# A minibinder against a GIY-YIG nuclease family protein

A leucine on a loop near the N-terminus was the most distinctive residue of the site on this target, a GIY-YIG nuclease family protein from Qipengyuania sp. The starting design, a 90-residue minibinder with two helices joined by a loop, closed around it from several sides.

Target sequence: MEERLKAGFVYILTNRKDGVLYLGVSNDLATRIEQHRSGAVSSFTKKYQCHRLVWFEQFENVHDAREVERRMKAWKREWKVRRIEEINPQWDDLVVHL

Starting binder: SEKEEIKKELKETRKQIKEVFLAIVAAQRKTNAEVQAVAGGGEKLSDLDEEAKKEVRRIRKEHRKEQKALKLKMEKLLKRQEELRKRLKQ

The two are predicted to dock like this:
């Protein structure tokens, strides 16, 4: 895979504490979260109201972010939950108003 | 009251968490713009000559330092939020 110049984020959305998890990648996280909240980009997050940002990590290039997303999609749910709760044990929305 | 002061500090901590999130996003947007200006339309590192690659590496080095500091600040604020919540429940 060729190294891309744009940076990116891996992120996890949920609908509530211990709720459903949506894992995604974006090179513009704030815009992407607004798109999820409007229902513009994912039928899954629209259907389940997964609009709460509970975890994210920044990557210097989006290719690395996509590779991490691919690996995390294969993780057991409890491994993703542990990753969230290491820094955000109450699953607070890290973006309280955009 | 003591509980009212803790609630006030918790509200301020949540405001700071939002501010740090926005700073992380703004720093990345600025870095992407700086890299784009050097790249001129290239989308991949392999599109750049050696002088442009050197400048991108310099920009990224500064970006990594800034993002590391912001990530640490976010982690500290999240930890403080939990400490304040525990005190509210005592």
């Amino acid at each position: 895979m060729e190294e891309r110049l744009k940076a990116g984020f891996v992120y996890i959305l949920t609908n509530r504490k211990d709720g459903v998890l949506y894992l995604g990648v974006s090179n513009d996280l704030a815009t992407r979260i607004e798109q999820h909240r409007s229902g513009a980009v994912s039928s899954f997050t629209k259907k389940y109201q997964c609009h709460r940002l509970v975890w994210f990590e920044q990557f210097e290039n989006v290719h690395d972010a996509r590779e991490v997303e691919r690996r995390m999609k294969a993780w057991k749910r409890e491994w993703k939950v542990r990753r969230i709760e290491e820094i955000n044990p109450q699953w607070d929305d890290l973006v309280v108003h955009l | 009251s003591e509980k009212e002061e803790i609630k006030k500090e918790l509200k301020e901590t949540r405001k700071q968490i939002k501010e740090v999130f926005l700073a992380i996003v703004a720093a990345q947007r600025k870095t992407n713009a700086e890299v784009q200006a050097v790249a001129g339309g290239g989308e991949k590192l392999s599109d750049l000559d050696e002088e442009a690659k050197k400048e991108v590496r310099r920009i990224r080095k500064e970006h990594r330092k800034e993002q590391k500091a912001l990530k640490l600040k976010m982690e500290k604020l999240l930890k403080r939020q939990e400490e304040l919540r525990k005190r509210l429940k005592q």

That leucine was target Leu5. Farther along, binder helix 1 covered a hydrophobic patch around target Phe9, Ala30, Phe56 and Val95, while helix 2 ran past target Glu57, Glu60 and Asp92. All structures and binding effects described here were computed, and none was measured. Each step edited the binder, starting from the running best, and was compared with it.

## The binder loop and the helices

Step 1 combined Lys18Ser and Lys44Tyr, and predicted affinity was higher. In helix 1, Ser18 hydrogen-bonded to the backbone of target Val96, where the lysine had reached that of His97. In the loop, Tyr44 still lay against target Glu2 and Arg4 but gave up the salt bridge to Glu2. Binder Glu43 also lost its bridge to target Arg4, while binder Glu75 gained contact with target Ile87. These exchanges did not clearly explain the gain. Both edits entered the running best.

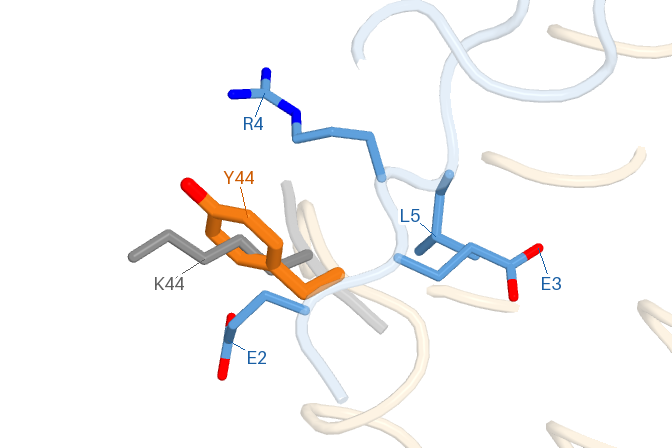
Lys44Tyr beside target Glu2 to Leu5, with the old side chain gray, the new one orange and target residues blue. Throughout, dashed lines are the polar contacts of just the one model drawn; the description keeps to bonds found in a majority of the models.

Arg64Gln and Leu78Phe, both in helix 2, were predicted to be damaging in step 2. Gln64 reduced a salt bridge with target Glu60 to a neutral hydrogen bond. Phe78 kept the leucine's contacts with target Ile87 and Leu94 and added Asn88. Either the lost charge pair or the bulkier ring could have been responsible.

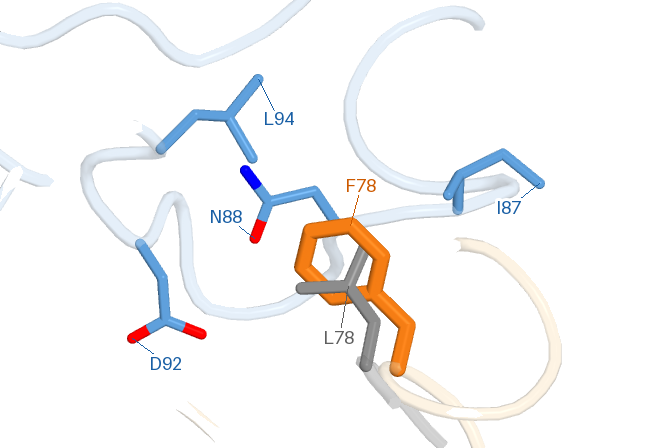
Leu78Phe with target Ile87, Asn88, Asp92 and Leu94.

Step 3 paired Leu78Phe with Val56Leu and was inferior by the score. Although larger than the valine, Leu56 only grazed target Leu5. Phe78 again reached target Asn88, and binder Arg60 lost a hydrogen bond to the backbone of target Glu60. The shared phenylalanine became a suspect, though it was never tested alone.

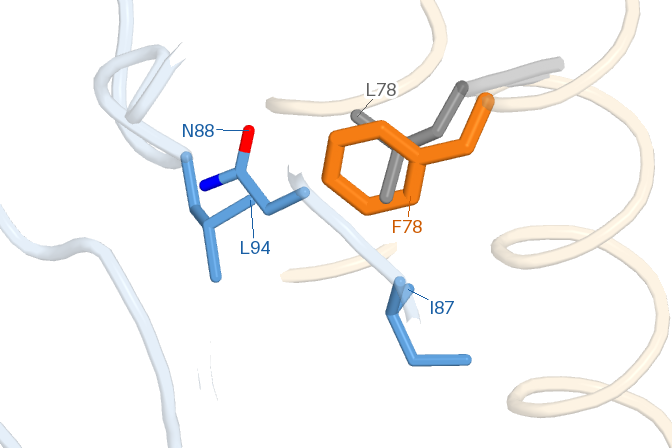
Leu78Phe with target Ile87, Asn88 and Leu94.

## The hydrophobic patch and its surroundings

With Phe21Asn, Ile24Phe and Glu43Asp in step 4, predicted affinity was far lower. The variant could not be placed reliably on the target. Binder Phe21 had nestled among target Leu29, Ala30, Ile33, Leu53, Phe56 and Val95, with binder Ile24 against target Phe9 and Phe56. A small polar asparagine probably could not fill that greasy hollow, though the accompanying edits may have contributed.

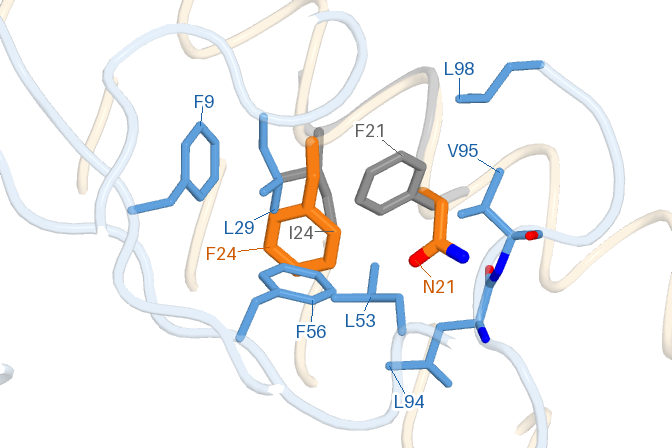
Phe21Asn and Ile24Phe laid onto the earlier pose, near target Phe9, Leu29, Phe56 and Val95.

Step 5 brought Glu43Leu, Tyr44Leu and Arg85Gln, a set predicted to be damaging. The loop leucines preserved the backbone hydrogen bond to target Leu5 and the packing on target Glu2 and Arg4. Gln85 replaced a salt bridge to target Asp92 with a hydrogen bond, and binder Met74 slipped off target Phe56. No single cause stood out.

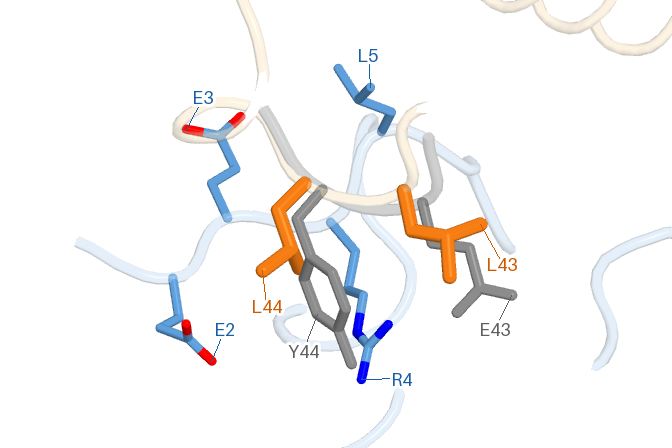
Tyr44Leu and Glu43Leu beside target Glu2 to Leu5.

Asn32Gln, Glu75Lys and Glu82Leu were predicted to be advantageous in step 6. Longer than the asparagine, Gln32 in helix 1 kept the hydrogen bond to the backbone of target Ala7, added another to that of Leu5 and leaned on Lys6. Leu82 removed a negative charge near target Asp92 and rested on Gln90 instead of Pro89. Lys75 let go of target Ile87. Better backbone bonding and less repulsion were both plausible reasons, and all three edits joined the running best.

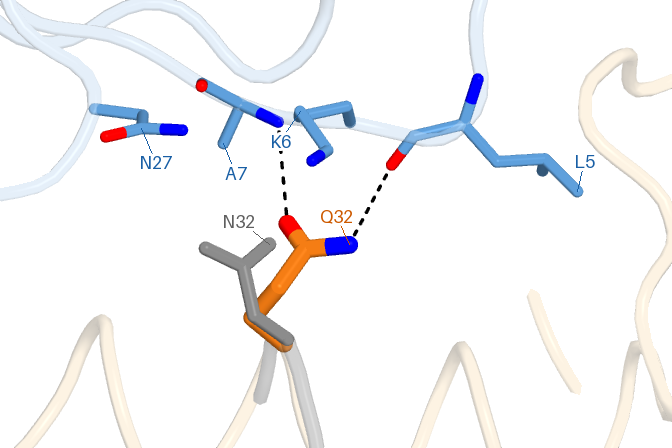
Asn32Gln with target Leu5, Lys6, Ala7 and Asn27.

Step 7, Lys8Arg with Leu22Tyr, left predicted affinity essentially unchanged. Position 8 stayed clear of the target. Tyr22 settled against target Ala30 and Val95, whereas the leucine had only brushed the edge of the patch. The added packing brought no evident benefit, and neither edit was kept.

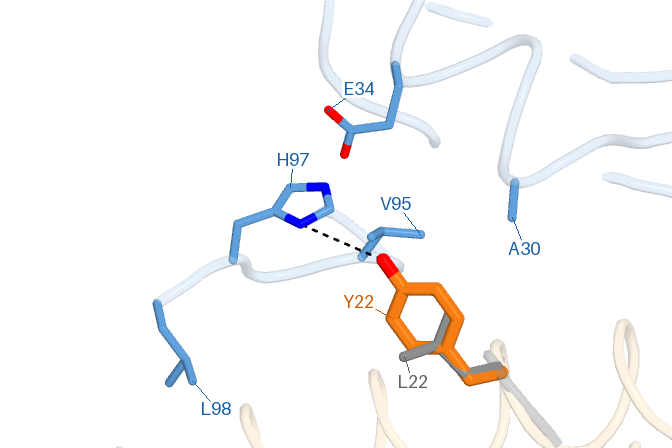
Leu22Tyr near target Ala30, Val95, His97 and Leu98.

## The target's N-terminal loop and strands

The loop edits of step 8, Glu43His, Tyr44Phe and Leu48Asp, were predicted to be severely damaging. No dependable complex emerged. These positions had held the stretch from target Glu2 to Leu5, with binder Leu48 against the Leu5 side chain. Putting a carboxylate into that nonpolar contact seemed the likeliest problem.

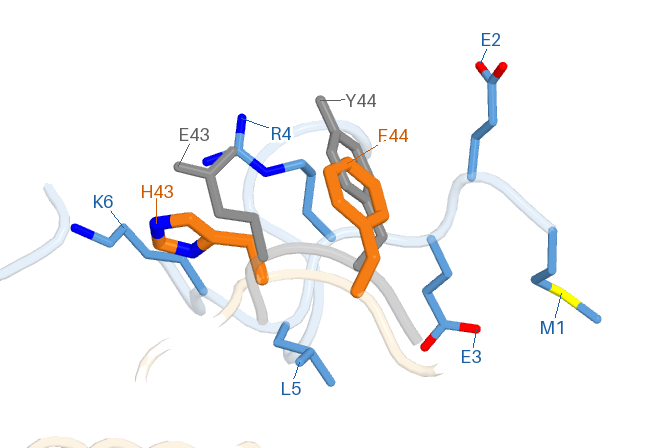
Tyr44Phe and Glu43His laid onto the earlier pose, beside target Met1 to Lys6.

In step 9, Gln28Arg and Leu48Met made a design far inferior by the score. Gln28 in helix 1 had packed on target Phe9 and hydrogen-bonded to Gln58. Arg28 left Phe9, lying along target Glu57 and Gln58 and forming a salt bridge with Glu57. Met48 still touched target Leu5, but binder Val25 lost target Ala30. The long arginine may have unsettled helix 1 despite its new charge pair.

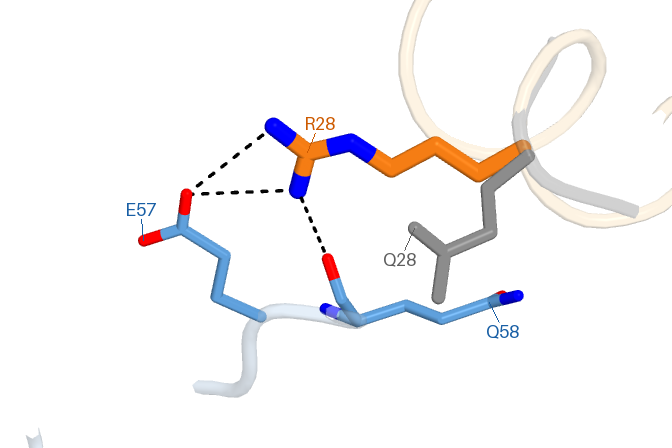
Gln28Arg with target Glu57 and Gln58, the old binder laid onto the new pose.

Predicted affinity was much lower for Phe21Gln, Leu22Met and Gln28Asn in step 10. The binder shifted, and Gln21 left the hydrophobic hollow for target Ile87. Met22 met target His97, while Asn28 touched target Gln58 without the former hydrogen bond or Phe9 contact. Binder Ile17 and Ile24 also lost their hydrophobic partners, suggesting that Phe21 had helped hold the whole helix in register.

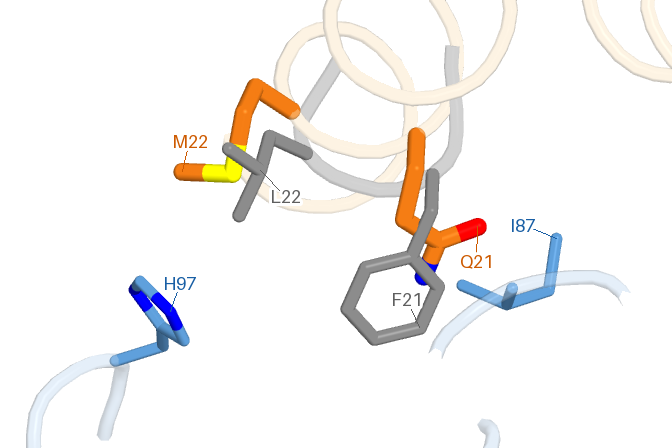
Phe21Gln and Leu22Met with target Ile87 and His97, the old binder laid onto the new pose.

Step 11 joined Gln28Arg to Gln36Lys and Leu48Gly and was predicted to be strongly damaging. Its position on the target was too uncertain to give contacts. Binder Gln36 had only skimmed target Leu5, but glycine at 48 removed a side chain that had packed there. That loss and the arginine were both credible causes.

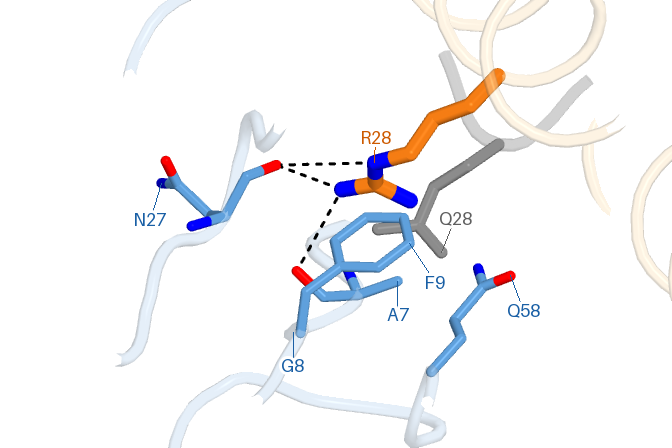
Gln28Arg near target Ala7, Gly8, Phe9, Asn27 and Gln58.

Val25Ile and Tyr44Asn were predicted to be tolerated in step 12. The extra carbon of Ile25 reached target Phe9 as well as Ala30, while Asn44 kept target Glu2 but lost Arg4. Either both effects were small or they cancelled. The running best stayed as it was.

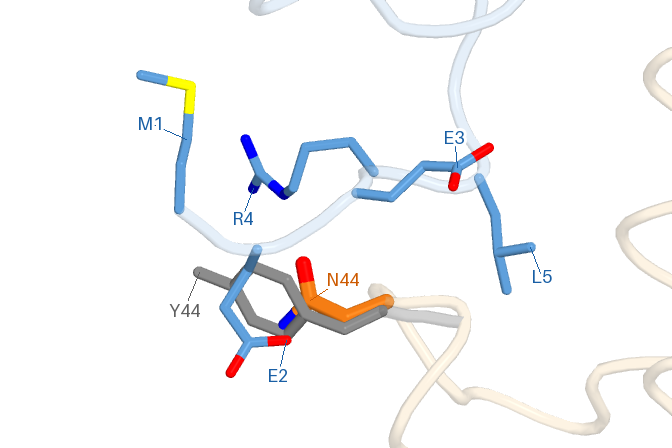
Tyr44Asn beside target Met1 to Leu5.

Step 13 introduced Phe21Tyr and Gln81Arg, and predicted affinity was lower. The binder moved, with Tyr21 hydrogen-bonding to the backbone of target Phe56 and packing on Ile87 and Leu94 instead of filling the hollow. Arg81 grazed target Glu86, much as the glutamine had grazed Asp92. Even an added hydroxyl seemed ill suited to the nonpolar surroundings of position 21.

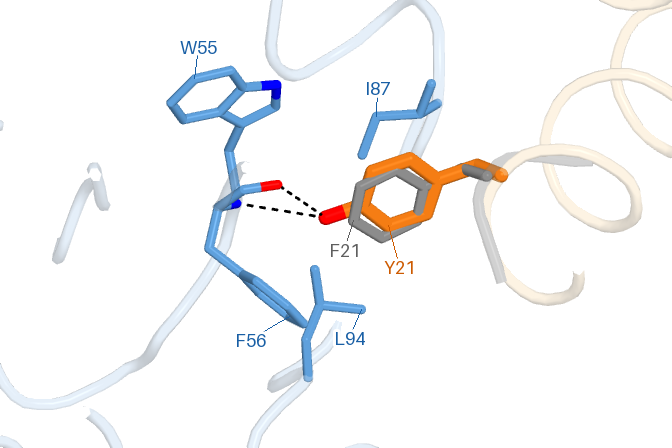
Phe21Tyr with target Trp55, Phe56, Ile87 and Leu94, the old binder laid onto the new pose.

## Around target Leu5 and the acidic rim

Arg29Glu, Ala39Arg and Tyr44Arg, in step 14, were far inferior by the score. No reliable binding arrangement was found. Binder Arg29 had formed a salt bridge with target Asp28, so a glutamate there would be expected to repel. The new arginines also put bulk and positive charge near target Arg4 and Leu5, which left the cause unresolved.

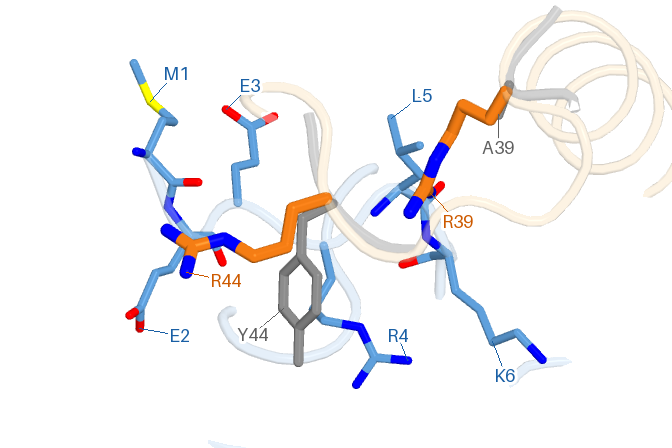
Tyr44Arg and Ala39Arg laid onto the earlier pose, beside target Met1 to Lys6.

For Ile17Leu and Glu43Asp in step 15, predicted affinity was about level. Leu17 covered target Leu94 as the isoleucine had. Asp43 retained the hydrogen bond to target Leu5, which ran between backbones and needed no particular side chain. Neither edit was carried forward.

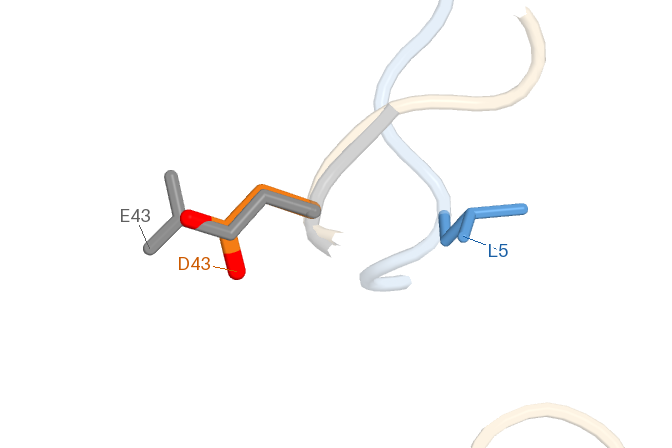
Glu43Asp beside target Leu5.

Step 16 made Gln28His and Ser46Asp, which were predicted to be tolerated. His28 preserved the contact with target Phe9 and the hydrogen bond to Gln58, adding contacts with Ala7, Gly8 and the Asn27 backbone. Asp46, at a previously unengaged loop position, just reached target Glu2. The compact ring apparently filled the glutamine's role, but the running best was retained.

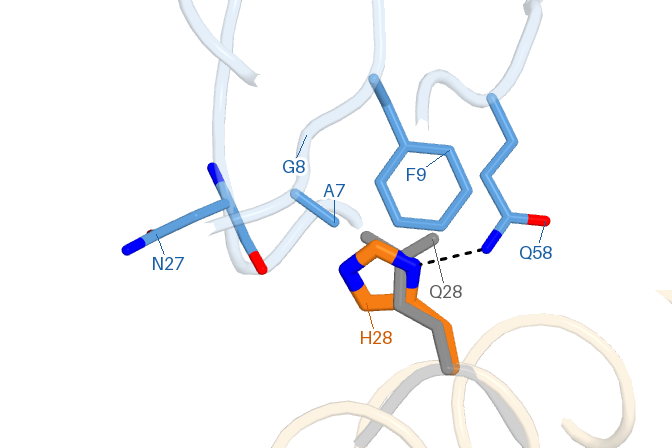
Gln28His with target Ala7, Gly8, Phe9, Asn27 and Gln58.

Glu43Val with Arg85Ala came out even by the score in step 17 and was not adopted. Val43 kept the backbone bond to target Leu5 and added packing on Arg4. Ala85 gave up the salt bridge to target Asp92, suggesting that this peripheral pair mattered little, unless the valine compensated.

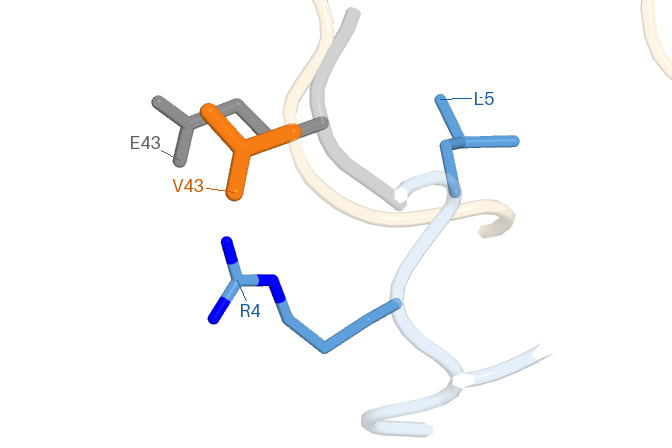
Glu43Val beside target Arg4 and Leu5.

Step 18 comprised Gln32Tyr, Ser46Leu and Arg60Asn, and predicted affinity was far lower. The model gave no trustworthy pose. Tyrosine removed the amide that had bonded to the backbone of target Leu5 and Ala7, and asparagine removed the charge that had paired with target Glu3 near Glu60. Either loss could have loosened the target's N-terminal loop, whereas binder Ser46 had made no lasting contact.

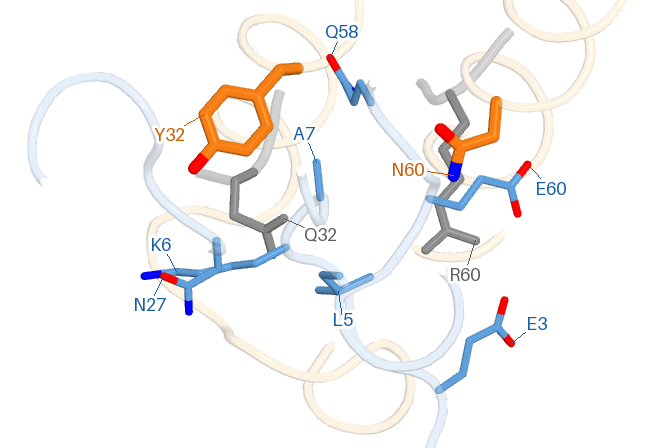
Arg60Asn and Gln32Tyr near target Glu3, Leu5, Ala7 and Glu60.

In step 19, Glu43Asp and Leu45Gly were predicted to be highly damaging. Binder Leu45 had packed on target Glu3 and Leu5 and shared a backbone hydrogen bond with Glu3. Now both edited residues were disengaged, and binder Gln32, Leu48 and Arg60 also lost contacts with that segment. Since Glu43Asp had been tolerated in step 15, the glycine was the probable cause, through lost packing and added flexibility.

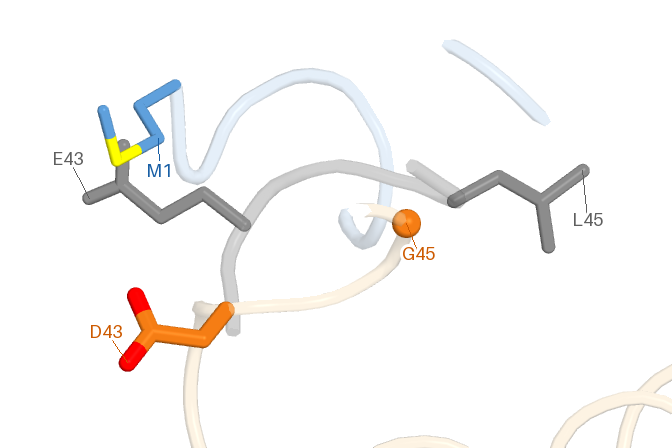
Glu43Asp and Leu45Gly near target Met1, the old binder laid onto the new pose.

## What this target wants

The best design overall came from step 6 and carried Lys18Ser, Asn32Gln, Lys44Tyr, Glu75Lys and Glu82Leu. It was superior to the start by the score, with a confidently modelled interface.

Final binder: SEKEEIKKELKETRKQISEVFLAIVAAQRKTQAEVQAVAGGGEYLSDLDEEAKKEVRRIRKEHRKEQKALKLKMKKLLKRQLELRKRLKQ

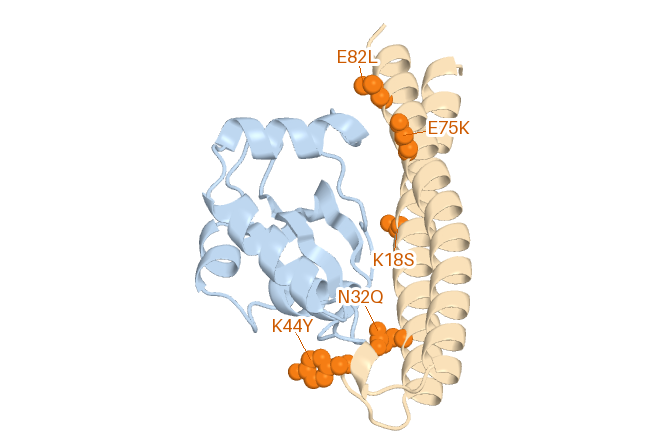
The final complex, with the target pale blue, the binder pale orange and side chains that differ from the start as orange spheres.

The predictions favored two hydrophobic anchors, although edits always came in groups and individual roles remained inferences. One was binder Phe21 in the hollow beside target Phe56, supported by aliphatic side chains at binder positions 17, 24 and 25. The other was the enclosure of target Leu5 by binder Val35, Leu45 and Leu48, with backbone hydrogen bonds and the Gln32 amide securing the surrounding segment.

Around these anchors, the predictions favored glutamine or histidine at binder position 28, leucine at 78 and a neutral residue at 82. The arginines at binder positions 29, 60 and 64 were best left facing target Asp28, Glu3 and Glu60. Binder positions 22, 43 and 85 allowed more freedom.

The choices to avoid, as predicted, were polar groups at binder position 21, arginine at 28, phenylalanine at 78, and glycine or a charge in place of the loop leucines. Extra contacts alone did not ensure higher predicted affinity, and every variant that displaced an anchor fared worse.